Substitutions in a minibinder against 6,7-dimethyl-8-ribityllumazine synthase

Target, 6,7-dimethyl-8-ribityllumazine synthase: MEFKFNKDGSRDFLSKKKIAIIVGYFYQDICDNLLLASQETLTKYGIKANNINVFYAPGAFEIPLLAKKLASQQINGKNLYNGIVALGAVINGETPHFKFICNECARGVSNVSYQYEIPTTFGVITTNNMEQTIARAGGYKGNKGEEATMAMIIMLYLMQQADTQFF

Starting binder: DVTYKVSDEELDLLEKIANAKSVDEWYKYMDQLMEAMGDSNNDLVAAMAFLATYLFAKKTVKDEEEVQKVMGYAFLNT

This is the structural model for those sequences.
């Protein structure tokens, strides 16, 4: 079965969506690449630039708390944000308890999606060294910021149609 | 423009994931889905797996700690 996502078909649906991007402080060049790719992906598919708000977190461990805070925000009884993208990098050997931090960050972010029913995707690069990190932030392995953002866009679309077509 | 292909095997497994009767059964179908996906990086299948896991957890999982485990597993592995 084939599913097509095109820029023209998504534009009206996405033009009113408000998106929060959470980006970590550490590894600033990496995180700048992730953030730029995320913003470019959002606007490519029709999310308006003035509906994209960027927030900074000290590190991966703090991302879930900020995501929960943003997801809980409401205006007129409706969620302020329709989607959240979490971006960052964690490198093994520079962060004590690497696996624990990565797992807790991922669990916390996935729980925000579960609790608030707001697509909250995880574009935090977790690797063993800087070379592997660079490869995934615009290098030969692609850009994790683009990938996580596209996953959030897909989830927005699927959740709109979830009661009609896919299960 | 992006086109995603979802195989009949992947769709069948996604339905089984959403309708799993226990966490053990959910892990079984989830592992089969990851094997069916292979090395492919299919963002639509990953998103559908997360949604199917959400539906499973909402219907079937009572323990909040176990909810976080299955949601995290799907999130990290698809």
């Amino acid at each position: 079965m084939e599913f097509k996502f095109n820029k023209d078909g998504s534009r009206d649906f996405l033009s009113k969506k408000k998106i929060a991007i959470i980006v970590g402080y550490f590894y600033q060049d990496i995180c700048d690449n992730l953030l730029l790719a995320s913003q470019e992906t959002l606007t490519k598919y029709g999310i308006k630039a003035n509906n994209i708000n960027v927030f900074y977190a000290p590190g991966a461990f703090e991302i879930p708390l900020l995501a929960k805070k943003l997801a809980s925000q409401q205006i007129n009884g409706k969620n302020l944000y329709n989607g959240i993208v979490a971006l960052g990098a964690v490198i093994n050997g520079e962060t004590p308890h690497f696996k624990f931090i990565c797992n807790e960050c991922a669990r916390g972010v996935s729980n925000v999606s579960y609790q608030y029913e707001i697509p909250t995707t995880f574009g935090v690069i977790t690797t063993n060294n800087m070379e592997q990190t660079i490869a995934r932030a615009g290098g030969y392995k692609g850009n994790k910021g683009e990938e996580a953002t596209m996953a959030m866009i897909i989830m927005l679309y699927l959740m709109q149609q979830a009661d009609t077509q896919f299960f | 423009d992006v086109t995603y292909k979802v195989s009949d095997e992947e769709l069948d497994l996604l339905e089984k994931i959403a309708n799993a009767k226990s966490v053990d059964e959910w892990y079984k179908y989830m592992d089969q889905l990851m094997e069916a996906m292979g090395d492919s990086n299919n963002d639509l299948v990953a998103a559908m797996a997360f949604l199917a896991t959400y539906l499973f957890a909402k219907k079937t999982v009572k323990d909040e700690e176990e909810v976080q485990k299955v949601m995290g597993y799907a999130f990290l592995n698809t």

All structures here are modeled, so every effect on binding is a prediction rather than a measurement.

What does F75Y, in the binder's fourth helix, do to the starting design?

Result: Predicted binding is improved, and this variant becomes the baseline. Like Phe75, Tyr75 rests against target Val109, Ser110 and Phe122, but it adds hydrogen bonds to target Ser113 and the backbone of Thr120. The site probably suits a ring whose hydroxyl can satisfy these polar groups, although contacts also shift elsewhere.

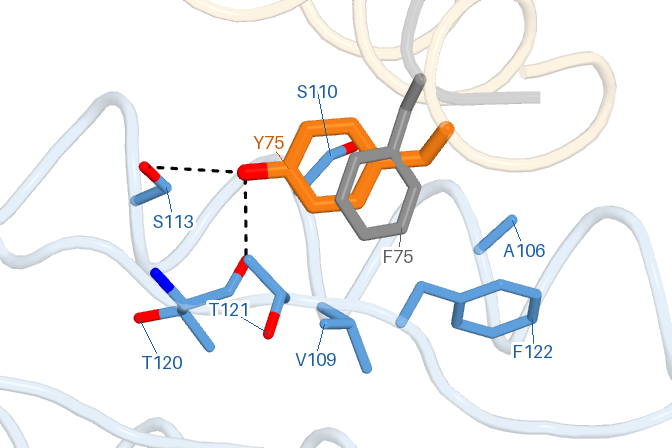
F75Y is shown with the old side chain in gray, the new one in orange and target residues, including Ser113, Thr120 and Phe122, in blue. Each close-up shows one of several predicted models, with close polar atoms joined by dashes; a bond that most other predictions lack is treated as absent in the text.

How does F50I, in the third helix, compare with this baseline?

Result: Predicted binding is essentially unchanged, and the baseline stays. Binder Phe50 touches target Met155, whereas the smaller isoleucine finds no lasting partner. That contact appears to contribute little here.

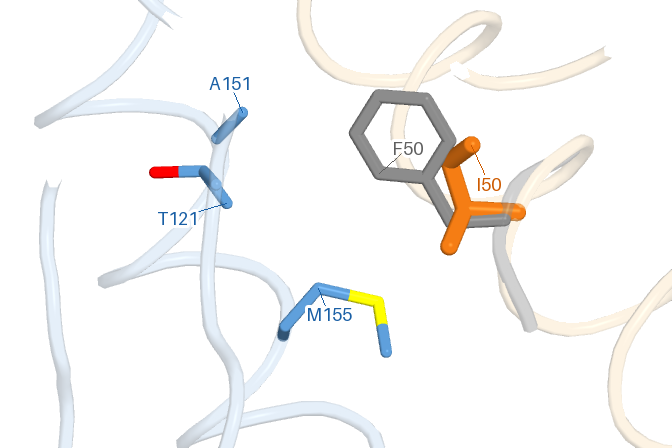
F50I is shown near target Thr121, Ala151 and Met155.

What happens with F50W at the same position?

Result: The variant underperforms in silico. Tryptophan retains the contact with target Met155, reaches Ser113 and Tyr114, and hydrogen-bonds to Ser110. However, binder Asn41 and Asp43 lose touch with target Glu147, and binder Asp1 loses its hydrogen bond to target Lys7. Accommodating the larger ring may disturb the fit elsewhere.

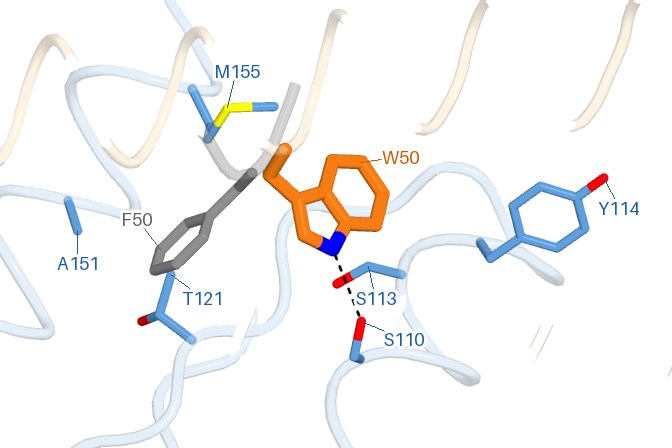
F50W is shown with target residues including Ser110, Ser113, Tyr114 and Met155.

What is the effect of K58V+M71R, in the third and fourth helices?

Result: The predicted effect is strongly negative. In the baseline, binder Lys58 and Met71 both lie against target Tyr114, and Met71 also meets target Ser110. The variant cannot be placed reliably on the target, so its contacts are unknown. A shorter side chain at 58 and a charge at 71 could each disrupt packing around that tyrosine.

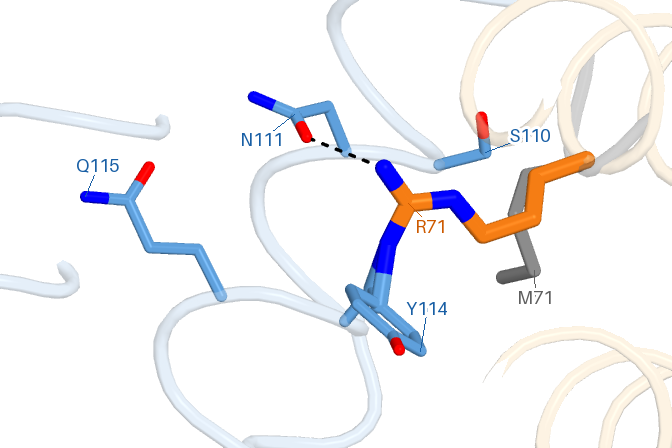
M71R is shown beside target Ser110, Asn111, Tyr114 and Gln115.

How does T3K+M71L, altering the binder's strand and fourth helix, fare?

Result: Predicted binding is reduced. Binder Lys3 forms a salt bridge with target Glu2 but gives up threonine's contact with target Lys4. Binder Leu71 still meets target Tyr114 but no longer reaches Ser110. Methionine's longer, flexible chain may fit better, though either substitution could be responsible.

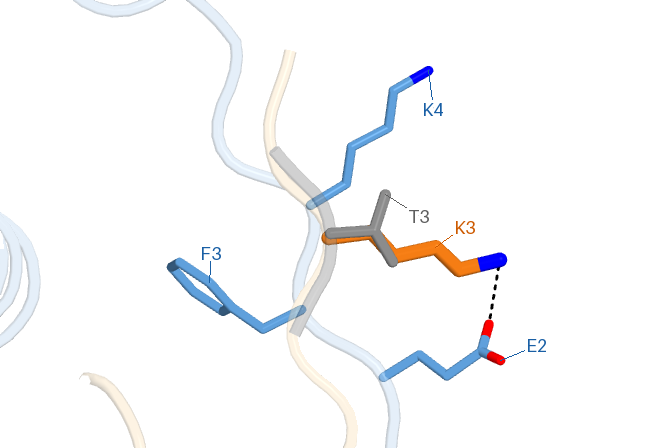
T3K is shown alongside target Glu2, Phe3 and Lys4.

What follows from A47V+V67E, in the third and fourth helices?

Result: The pair is expected to reduce affinity. Binder Val47 adds target Ala151 to alanine's contacts with Ile154 and Met155, and binder Glu67 adds a hydrogen bond to target Tyr114. Meanwhile, binder Leu44 and Ala57 separate from target Ile154 and Tyr114, respectively, suggesting that the larger side chains displace their neighbors.

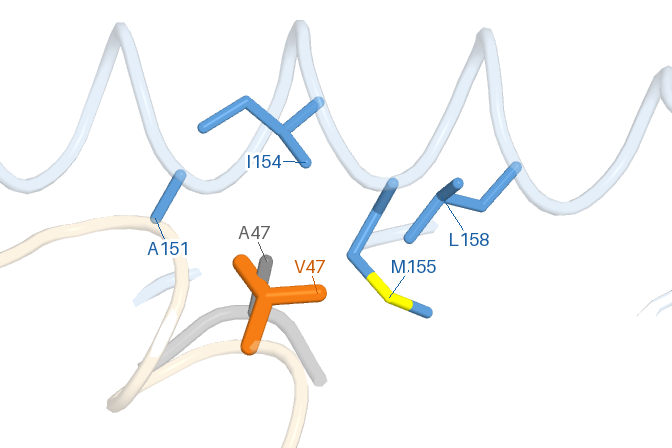
A47V is shown with target Ala151, Ile154, Met155 and Leu158.

How does the design respond to L55W+Y75W, in the same two helices?

Result: It underperforms by a wide margin in silico. Binder position 55 trades target Phe166 for Thr164. Binder Trp75 touches target Thr121 and Phe122 but lacks tyrosine's hydrogen bonds and its contacts with target Val109 and Ser110. Those losses are a plausible cause, though L55W may share the blame.

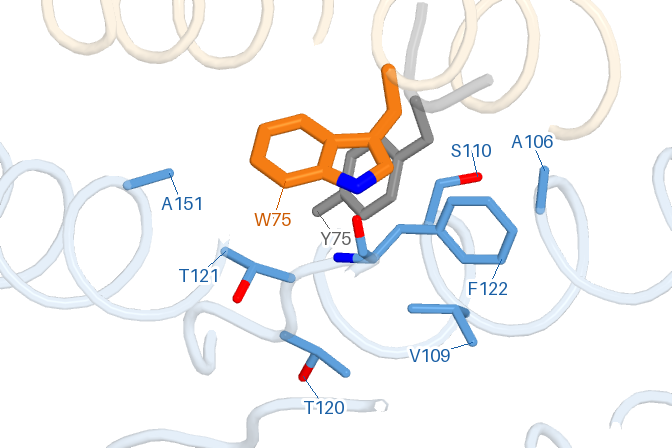
Y75W is shown among target residues including Val109, Ser110, Thr121 and Phe122.

What does D43P+Y54M, both in the third helix, do?

Result: Predicted binding is greatly improved, and both substitutions enter the baseline. Binder Asp43 holds a negative charge close to target Glu147, whereas proline is uncharged and nestles against target Met150, Ala151 and Ile154. Binder Met54 gives up tyrosine's hydrogen bond to target Glu117, keeps the Tyr114 contact and adds Ser113. Less repulsion and better nonpolar packing probably help, but neither substitution is tested alone.

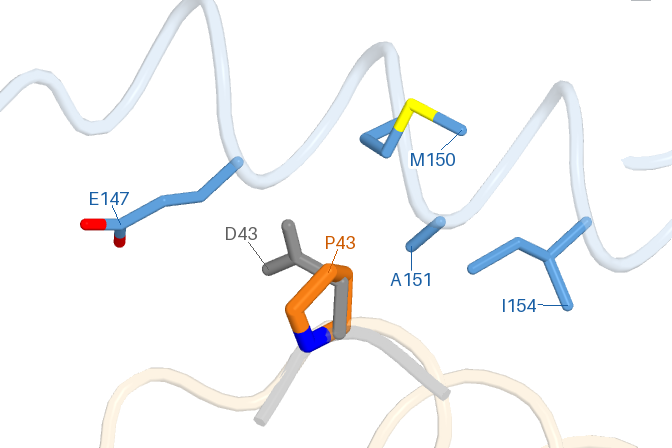
D43P is shown with target Glu147, Met150, Ala151 and Ile154.

How does P43Y compare with the updated baseline?

Result: Predicted binding is sharply reduced. Tyrosine hydrogen-bonds to target Glu147 and still touches Met150, but loses proline's contacts with Ala151 and Ile154. Nearby, binder Asn41 lets go of target Lys141 and Glu147. The position seems to favor a compact, nonpolar residue.

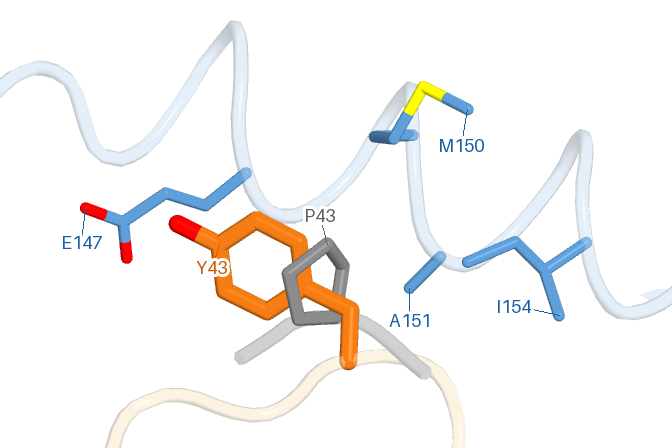
P43Y is shown beside target Glu147, Met150, Ala151 and Ile154.

What happens with Y4S+M54S, in the strand and third helix?

Result: This variant is expected to reduce affinity greatly. In the baseline, binder Tyr4 covers target Met150 and Ile154, while binder Met54 meets target Ser113 and Tyr114. With the serines, no dependable bound arrangement emerges. Small polar side chains probably leave these surfaces poorly covered, though their separate effects are unknown.

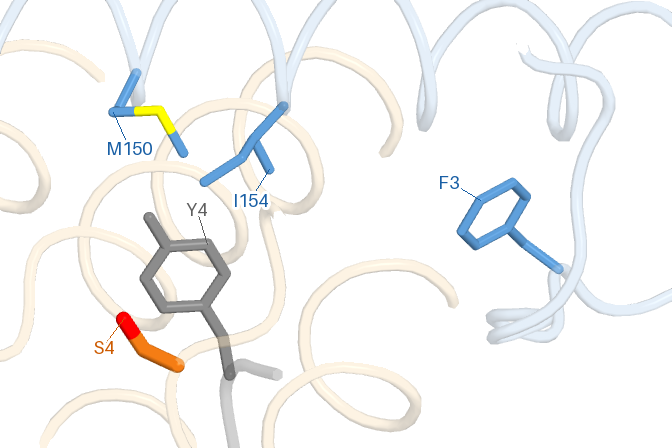
Y4S is shown near target Phe3, Met150 and Ile154.

What is the effect of Y4F+V67K, in the strand and fourth helix?

Result: The predicted effect is negative. Binder Phe4 preserves the backbone pairing with target Phe3 and the contacts with Met150 and Ile154. Binder Lys67 only grazes target Tyr114, against which valine sits. This points toward V67K as the cause, without excluding a role for the missing hydroxyl at position 4.

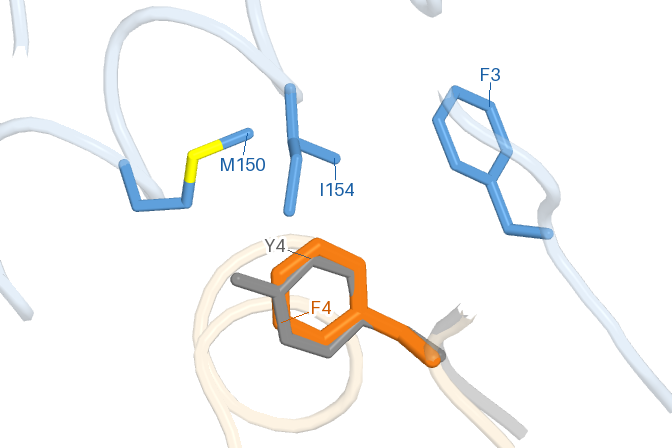
Y4F is shown with target Phe3, Met150 and Ile154.

How does V2D+A18W, in the strand and first helix, fare?

Result: Predicted binding is about the same, so neither substitution is kept. Binder Asp2 maintains backbone pairing with target Phe5 and adds a salt bridge to Lys44 and a hydrogen bond to Tyr45. Binder Trp18 reaches target Phe166 as well as Phe167, while binder Tyr4 loses target Ile154. The added contacts bring no evident net benefit.

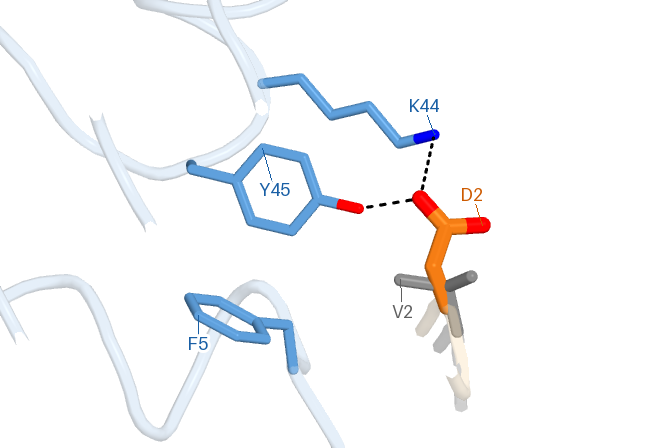
V2D is shown beside target Phe5, Lys44 and Tyr45.

What does V6E do within the strand?

Result: The predicted effect is neutral, and the baseline stays. Like valine, glutamate touches target Met1 and hydrogen-bonds to its backbone, although binder Leu11 loses contact with that methionine. This position appears to tolerate a charge.

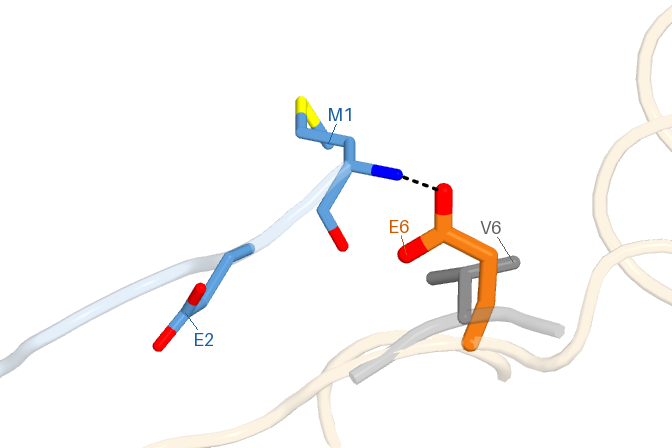
V6E is shown next to target Met1 and Glu2.

What follows from M54Y+Y75K, in the third and fourth helices?

Result: The variant strongly underperforms in silico. Binder Tyr54 regains its hydrogen bond to target Glu117 but loses contact with Ser113. Binder Lys75 still bonds to the backbone of target Thr120, yet loses the Ser113 hydrogen bond and the contacts with Val109 and Thr121. Lysine probably fills the ring's place poorly, and the reversion at 54 may also cost something.

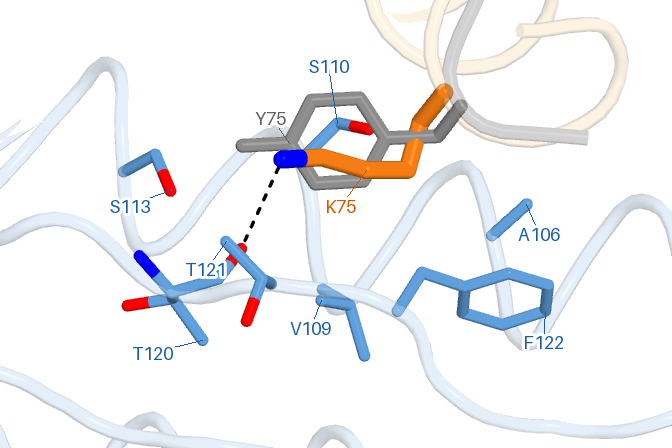
Y75K is shown among target residues including Val109, Ser113, Thr120 and Phe122.

How does the design respond to E15K+F50Y, in the first and third helices?

Result: The pair is expected to enhance affinity and joins the baseline. Binder Glu15 has no stable target partner, whereas Lys15 leans against target Phe167. Binder Tyr50 touches target Thr121 and Met155, just as Phe50 does. Lysine's long chain may suit the aromatic surface, but the contacts do not establish which substitution matters.

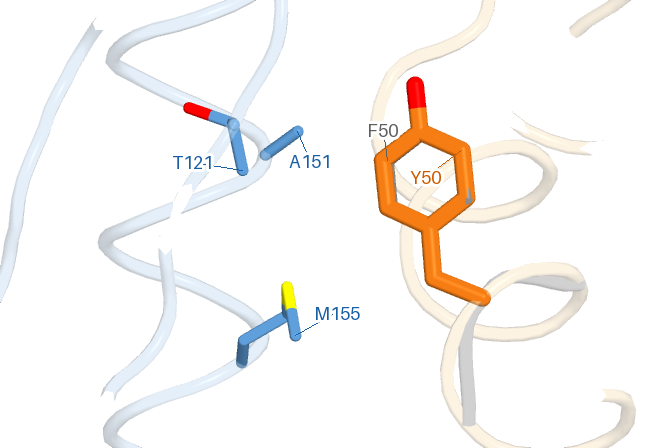
F50Y is shown with target Thr121, Ala151 and Met155.

What is the effect of A57M, in the third helix?

Result: Predicted binding is greatly reduced. Both alanine and methionine touch target Tyr114, but binder Lys58 now loses its hydrogen bond to that residue's backbone. Binder Ala47 and Tyr50 also lose target Ala151 and Thr121, respectively. The extra bulk may wedge the helix away.

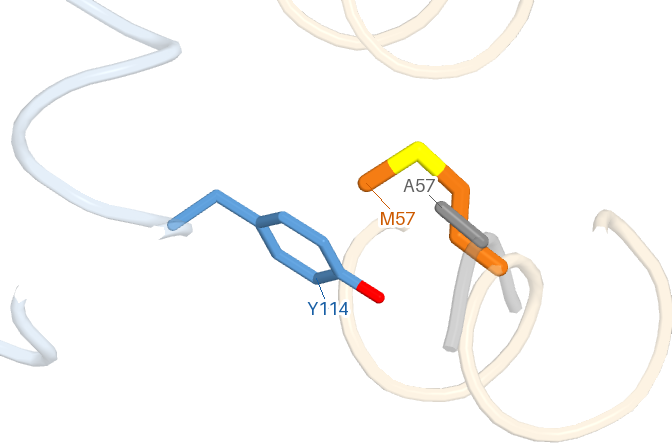
A57M is shown beside target Tyr114.

The best design overall carries E15K+D43P+F50Y+Y54M+F75Y and far outperforms the start in silico: DVTYKVSDEELDLLKKIANAKSVDEWYKYMDQLMEAMGDSNNPLVAAMAYLATMLFAKKTVKDEEEVQKVMGYAYLNT

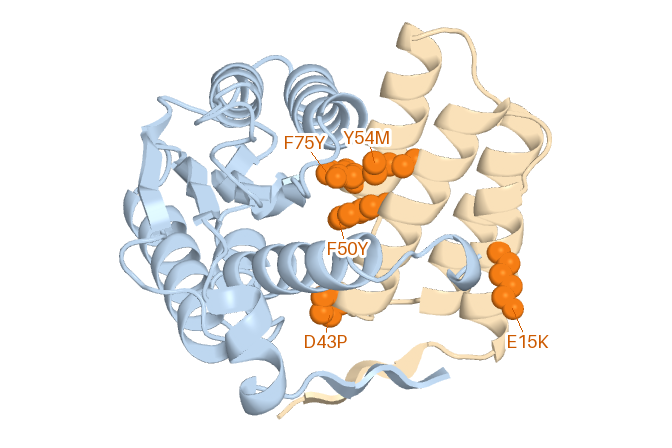
The final complex is shown with the target in pale blue, the binder in pale orange and side chains that differ from the start as orange spheres.

The predictions favor a binder whose strand pairs with the backbone of target Met1, Phe3 and Phe5, with an aromatic ring at binder position 4 over target Met150 and Ile154. Compact, nonpolar residues at binder positions 43 and 47 suit the same target helix. At binder position 75, tyrosine is preferred, combining ring packing with hydrogen bonds to target Ser113 and Thr120. Around target Tyr114, the models favor a small alanine at binder position 57 and, on evidence from paired substitutions only, binder Met54, Lys58, Val67 and Met71. Binder Lys15 and Tyr50 are favored together.

The predictions argue against bulky residues at binder positions 43 and 57 and tryptophan at 50. Less certainly, they disfavor a negative charge facing target Glu147, charges at binder positions 67 and 71, serines at 4 and 54, and tryptophan or lysine at 75. Added contacts alone do not ensure better predicted binding, especially when existing ones are lost in exchange.